# Reshaping a minibinder for a YceI family protein

The target is a YceI family protein from Betaproteobacteria.

Target sequence: MKTLPLAIAATLLLATASARATEQSEVQVAQSAIAFAYKQMGVNMDGRFKHFAAHLSFDPSKPAAANTRISIDLASIDAGSPEANDAVLDKDWFNAKVYPSATFVSSAVRALGGNHYEATGKLTIKGRARDVVVPFTVTPSGNKTAFDGVFNIRRLDYAIGEGAWADLSTIANEVQIRFHIVATSAPAKN

Starting binder: DKKRIRRIKIKLYRTSIIKALEEVEEAIDNNGDDPELILEAIEKLAMVLEGFKAFLEELLEEE

Predicted structure:
Amino acid sequence: MKTLPLAIAATLLLATASARATEQSEVQVAQSAIAFAYKQMGVNMDGRFKHFAAHLSFDPSKPAAANTRISIDLASIDAGSPEANDAVLDKDWFNAKVYPSATFVSSAVRALGGNHYEATGKLTIKGRARDVVVPFTVTPSGNKTAFDGVFNIRRLDYAIGEGAWADLSTIANEVQIRFHIVATSAPAKN
Amino acid sequence: DKKRIRRIKIKLYRTSIIKALEEVEEAIDNNGDDPELILEAIEKLAMVLEGFKAFLEELLEEE
């Protein structure tokens, strides 16, 4: 009966395809980082967020089906100095008492060739949502996959540092966001 | 509060001066024979100092 060899071959093919097409969905926050850079009185300053949650789904064989949601705990900021840390949660800045989180939600992902991709989505800070375009690279390493990217925002588009702080000579409008997100596949079915 | 914001801005200038001075130190240490890179770092420090001076002059005029 010729159907038995075909069924065995199909089973082996599905097993190998499933292993190669494994979705990356388990974010390793302790190995991940969200950082930023800005100019203060013309001097480069670096900062980071110590706490965030990230949910993503990325299958390299189906990049257009990818999605992500990131929620950043704004109170976890290190803005590069004690005085910046003191000020940045205030009403004129993040107003973190009212808006404790910043969120990014992807709406589209497209492949650019090689390991380069582009996510489009909404970044919401201080209740203001803006469309952003986020280029990133995808680097597999063993059972982990790293997602690395850099993009810029303008802080005043989100009313970050308004009023007496809107003077761009103190804190520049441009903020560079850098991220390194590490994820693993969901456990394979046995 | 205008007084609180003024105190914070003064301290931010202090931080920027320290960072710019660290960049001068690094430029000397890493590029000791390259006066253009050292000058670039010095010019940044000078800009911060001039900005702070102008800020303080504005505060004195508001009194």
């Amino acid at each position: 009966m010729k159907t038995l060899p075909l069924a065995i071959a199909a089973t082996l093919l599905l097993a190998t395809a499933s292993a190669r097409a494994t979705e990356q969905s388990e974010v390793q926050v302790a190995q991940s980082a969200i950082a930023f850079a800005y100019k203060q009185m013309g001097v480069n300053m670096d900062g980071r967020f110590k706490h965030f949650a990230a949910h993503l789904s990325f299958d390299p064989s189906k990049p257009a089906a990818a999605n992500t949601r990131i929620s950043i705990d704004l109170a976890s900021i290190d803005a590069g100095s004690p005085e910046a840390n003191d000020a940045v949660l205030d009403k004129d800045w993040f107003n973190a008492k009212v808006y404790p989180s910043a969120t990014f939600v992807s709406s589209a992902v497209r492949a650019l060739g090689g390991n380069h991709y582009e996510a489009t989505g909404k970044l919401t800070i201080k209740g203001r949502a803006r469309d952003v375009v986020v280029p990133f690279t995808v680097t597999p390493s063993g059972n982990k996959t790293a997602f690395d990217g850099v993009f810029n925002i303008r802080r005043l588009d989100y009313a970050i540092g308004e009023g007496a702080w809107a003077d761009l000579s103190t804190i520049a409008n441009e903020v560079q966001i850098r991220f390194h997100i590490v994820a693993t596949s969901a456990p394979a079915k046995n | 509060d205008k007084k609180r914001i003024r105190r914070i801005k003064i301290k931010l200038y202090r931080t920027s001066i320290i960072k710019a001075l660290e960049e001068v130190e690094e430029a000397i240490d890493n590029n000791g024979d390259d006066p253009e890179l050292i000058l670039e770092a010095i010019e940044k420090l000078a800009m911060v100092l001039e900005g702070f001076k102008a800020f303080l002059e504005e505060l004195l005029e508001e009194e």

All structures and binding outcomes here are computed predictions, and none has been measured in the lab.

## Along the first helix

What happens when the binder's first helix takes I5L/L12M/Y13Q/K19E? Predicted affinity is far lower, and the mutant has no reliable placement on the target. In the starting design, L12 nestles among the target's Q40, M41, E83, A84 and W165, while I5 touches A164 and W165, Y13 meets M41 and K19 meets V43. Reshaping these contacts together may loosen the whole helix.

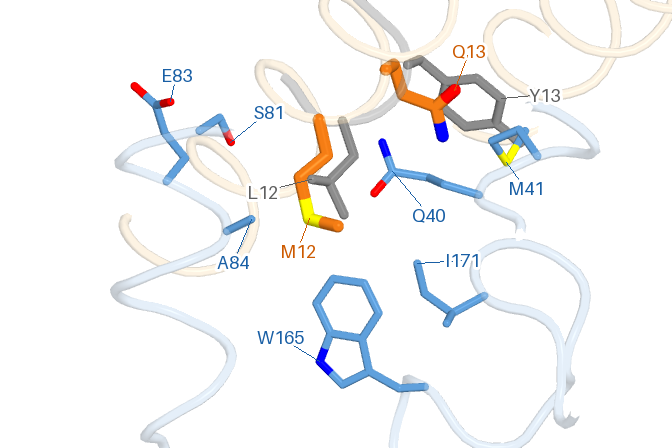
L12M and Y13Q near the target's Q40, M41 and W165, with old side chains gray, new ones orange and target residues blue. Each close-up shows one of several predicted models, with close polar atoms joined by dashes; the text follows the consensus of the predictions, so the two can differ.

How does K11A/L12W/K19N fare? It comes out behind in the prediction. The binder's W12 hydrogen-bonds to the target's Y38 and reaches V88, W93 and I171, but gives up leucine's backbone hydrogen bond to Q40. A11 still touches the target's E83, and N19 trades V43 for the N44 backbone. The binder's Y13 and T15 lose M41 and S81, suggesting that the large ring shifts the helix.

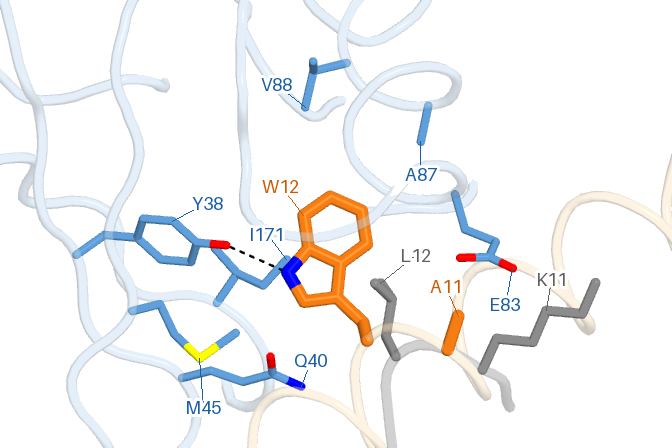
L12W and K11A with the target's Y38, Q40, E83 and V88.

What about R4E/I5T/V48G? The predicted loss is large, with no trustworthy pose. The binder's R4 forms a salt bridge with the target's D90, which glutamate would probably repel. Threonine offers the target's W165 less hydrophobic surface than isoleucine, and glycine could weaken the binder's second helix.

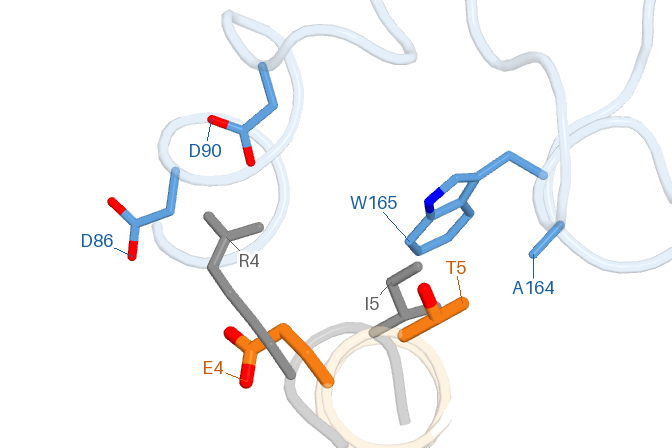
I5T and R4E beside the target's D90, A164 and W165.

## Both helices and the target's M41 to V43

Does R4H/Y13N/K44L/V48I change the picture? Predicted affinity is lower. On the second helix, L44 rests against the target's G42 and V43, and I48 against V43. However, H4 only grazes the target's D90, and although N13 still meets M41, the binder's L12 no longer does. The missing salt bridge and looser first helix may outweigh the added hydrophobic contact.

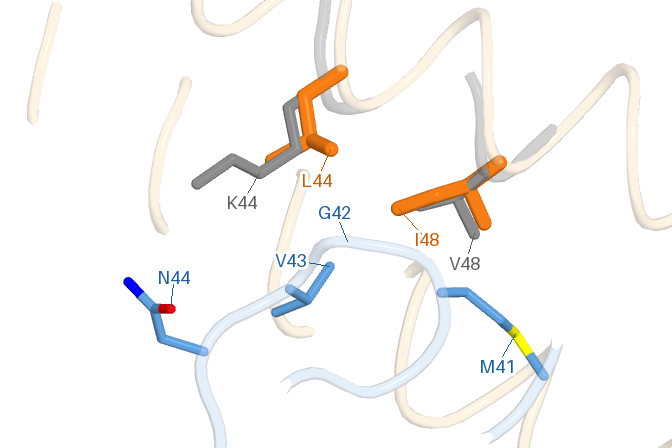
K44L and V48I facing the target's G42 and V43.

## Around the target's W165 and E83

Where does I8K/K9F/Y13H/R14S land? Far behind in the prediction, without a dependable binding position. The binder's I8 and K9 both lean on the target's W165, with K9 also hydrogen-bonding to the A164 backbone. Lysine at 8 would put charge on a hydrophobic patch, and phenylalanine at 9 cannot supply a side-chain hydrogen bond. Serine at 14 also removes a salt bridge to the target's E83.

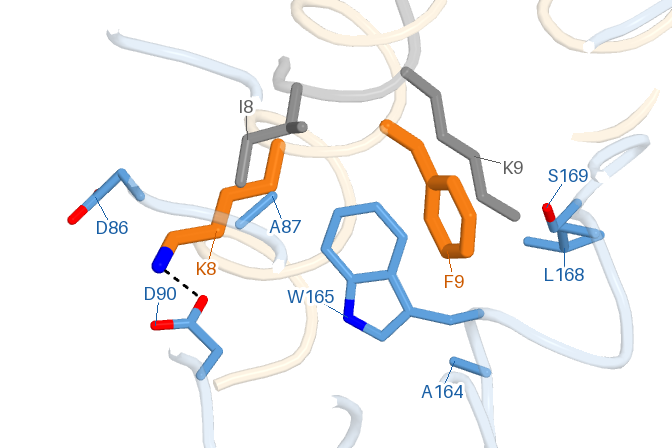
K9F and I8K near the target's A87, A164 and W165.

What does I8L/S16A/E23N/E40D do? It brings a predicted gain and becomes the parent sequence. The binder's L8 keeps the target's W165 and exchanges A87 for E83. A16 stays against the target's V43 but drops serine's hydrogen bonds to Q40, and K9's bond to A164 also goes. N23 just brushes V43, and D40 makes no lasting contact. Leucine and alanine both favor helices, which may help, though no mutation is tested alone.

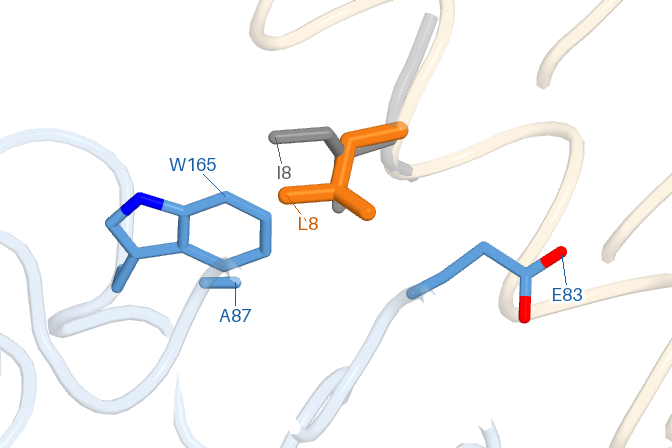
I8L among the target's E83, A87 and W165.

And R4M/I5M/K11R/K19F? This set is predicted to be very harmful, leaving the binder's placement unresolved. M4 cannot form the salt bridge to the target's D90, and M5 is more flexible than the isoleucine beside W165. The binder's contacts from K11 to E83 and from K19 to V43 and M45 are altered too, so the cause is uncertain.

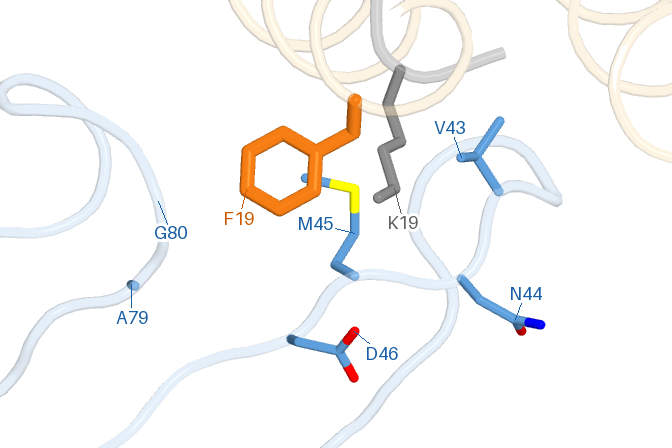
K19F beside the target's V43, N44 and M45.

## Away from the contact face

Do R7E/G32P/F55H matter? Together they are predicted to be harmless, with essentially no change, and the parent sequence stays. None of these binder positions holds a lasting target contact before or after, which may explain the tolerance. The binder's K9 regains its hydrogen bond to the target's A164 without evident benefit.

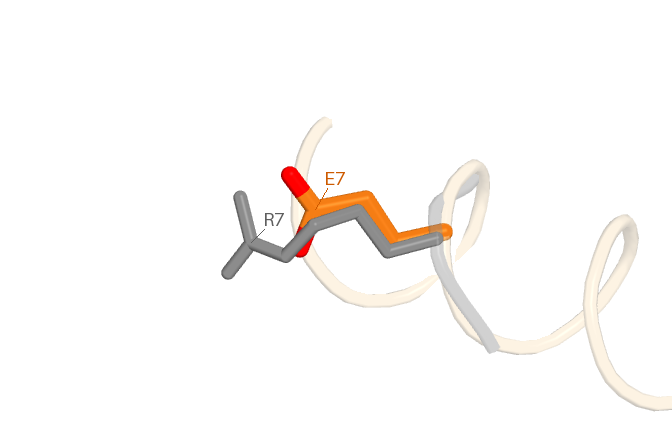
R7E, with no target residue close enough to be drawn.

## The middle of the first helix

How does the binder respond to K11Y/Y13L/R14G? Predicted affinity falls steeply, and no convincing complex forms. In the parent sequence, K11 and R14 both engage the target's acidic E83, and Y13 lies against M41. The mutant removes both positive charges and puts a flexible glycine mid-helix, either of which could be costly.

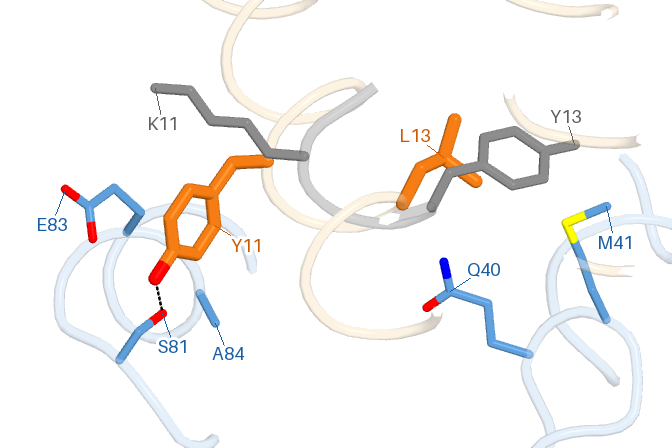
K11Y and Y13L near the target's M41 and E83.

What comes of I5V/L12H/R14Q/K19L? A large predicted loss, with the pose left uncertain. Histidine brings a polar ring to where the binder's L12 meets the target's M41 and W165, and neutral glutamine cannot keep the E83 salt bridge. Valine at 5 and leucine at 19 also shorten contacting side chains, so blame cannot be assigned to one mutation.

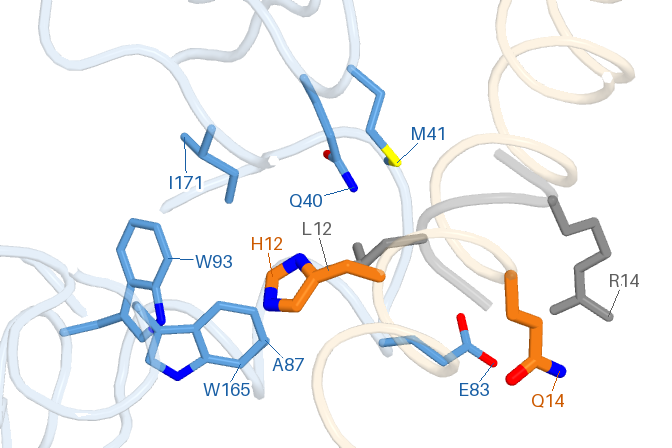
L12H and R14Q with the target's Q40, M41, E83 and W165.

## The surface around the target's V43

What is the effect of E26D/K44V/L56I? The mutant comes out ahead in the prediction, and all three mutations join the parent sequence. The binder's V44 lightly touches the target's G42 and V43, where lysine had no lasting contact, and the binder's M47 now meets G42. A compact nonpolar residue may let the second helix settle closer. D26 and I56 stay off the interface but could also contribute.

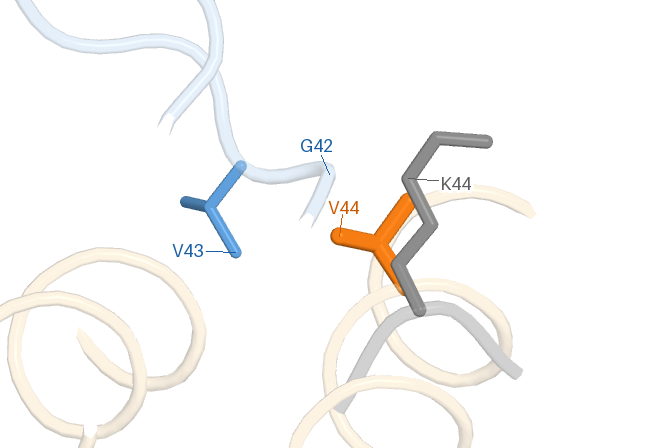
K44V next to the target's G42 and V43.

How does L12F/Y13W/T15I/A16E turn out? Predicted affinity is much lower, and the binder finds no reliable pose. Aromatic rings reshape its contacts with the target's M41 and W165, isoleucine replaces a lightly contacting threonine, and glutamate replaces the small A16 beside the target's V43. A long, charged side chain probably suits that nonpolar spot poorly.

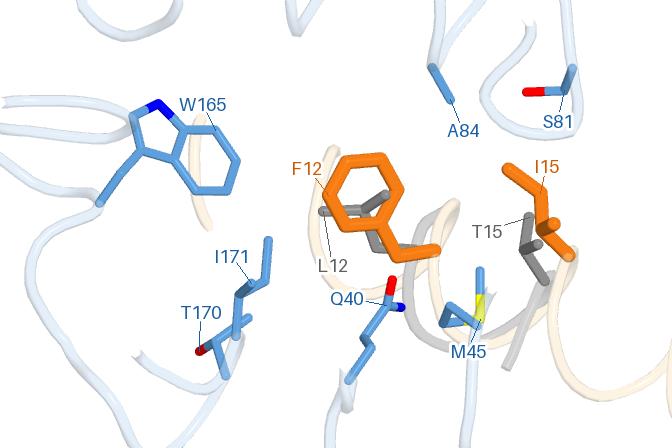
L12F and T15I near the target's Q40, M45, S81 and W165.

What if the mutations are K11G/L12F/T15G/A16K? This mutant finishes far behind in the prediction, also without a credible pose. Neither charge has fared well at binder position 16, but both come with L12F, so the effects cannot be separated. The glycines remove side chains near the target's E83 and S81 and may destabilize the helix.

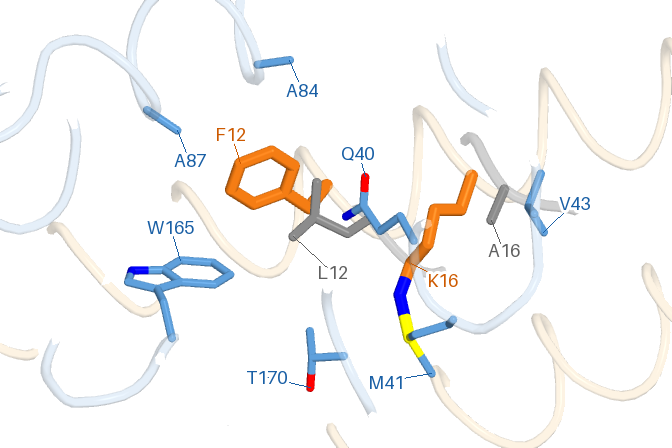
L12F and A16K with the target's Q40, M41, V43 and W165.

## Across the hydrophobic contacts

Where does L8I/Y13W/V48A leave things? At a predicted loss. The binder's I8 keeps the target's W165 but misses E83 and A87, both of which leucine now reaches. W13 still meets the target's M41, while A48 only skims V43 and the binder's M47 loses G42. Thinner packing seems to outweigh the restored bond from K9 to the target's A164 and a new contact from A16 to Q40.

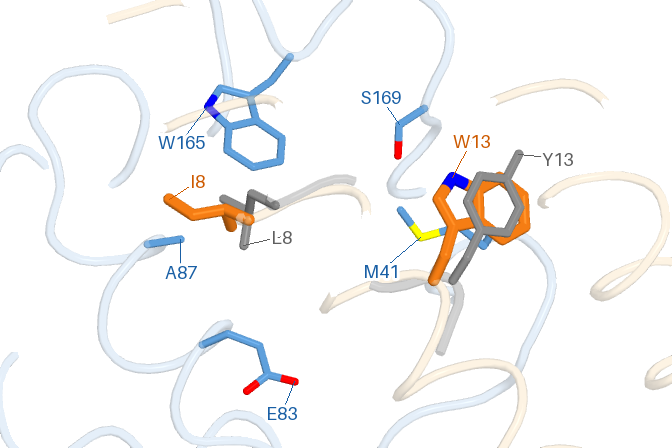
L8I and Y13W near the target's M41, E83, A87 and W165.

What does R7E/N23D/L60K/E63Q bring? It is predicted to be helpful, and the parent sequence takes all four mutations. The binder's D23 grazes the target's V43 and N44, and nearby K19 gains a hydrogen bond to the N44 backbone. Aspartate might help orient that lysine one helical turn away. The other mutations make no lasting target contact, so the contacts explain the gain only in part.

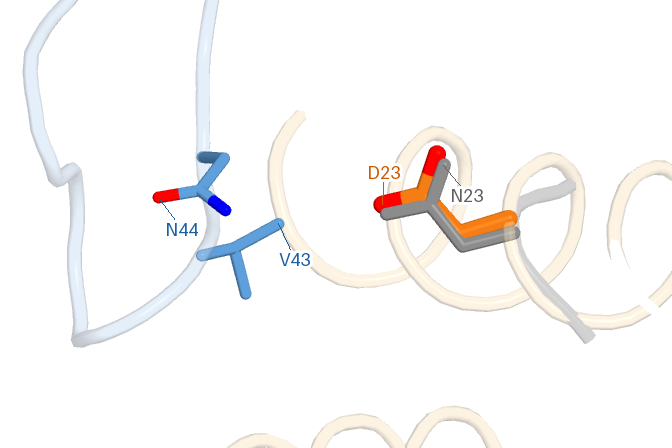
N23D beside the target's V43 and N44.

How does L8W/T15A/D23T/V48Y compare? Predicted affinity drops sharply, with no dependable placement. Tryptophan may crowd the space the binder's L8 fills among the target's E83, A87 and W165, as tyrosine may beside V43. Alanine also trims the side chain that meets the target's S81, and threonine removes the charge near the binder's K19.

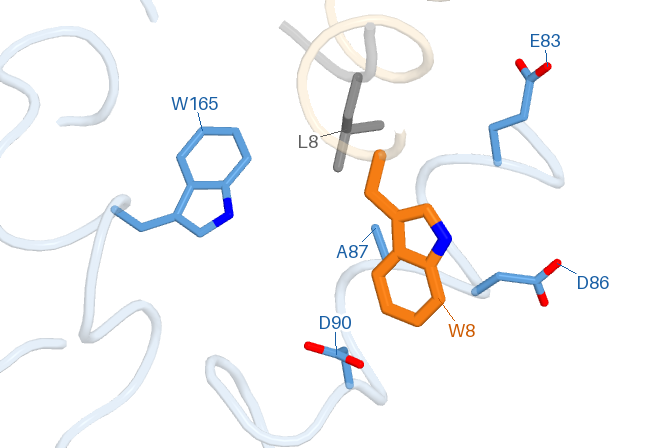
L8W among the target's E83, A87, D90 and W165.

## What this target wants from a binder

The best design is the parent sequence as it stands after R7E/N23D/L60K/E63Q. Its predicted affinity is far higher than the starting binder's, and its interface is modelled with confidence.

Final binder: DKKRIRELKIKLYRTAIIKALEDVEDAIDNNGDDPELILDAIEVLAMVLEGFKAFIEELKEEQ

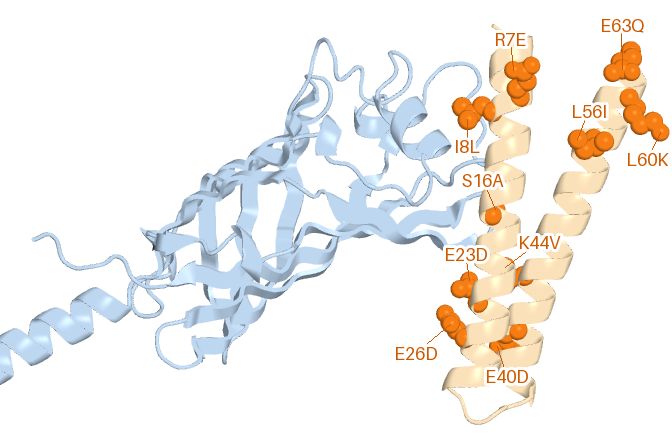
The final complex, with the target pale blue, the binder pale orange and side chains that differ from the start as orange spheres.

The predictions favor aliphatic side chains at binder positions 5, 8 and 12, gathered around the target's W165 with support from K9. Leucine suits 8 and 12, and every mutant replacing I5 or L12 falls behind. They also favor arginine at 4 and 14, pairing with the target's D90 and E83, with K11 alongside E83.

Further along, the favored binder sets Y13 against the target's M41 and T15 against S81. Its small, nonpolar A16, A20, V44 and V48 surround the target's V43, while M47 meets G42 and K19 reaches the N44 backbone.

The predictions argue against removing the salt bridges, putting charge at binder positions 8 or 16, placing aromatic rings at 8, 12 or 48, and adding glycine within the helices. Because every mutant combines several mutations, each of these preferences remains an inference.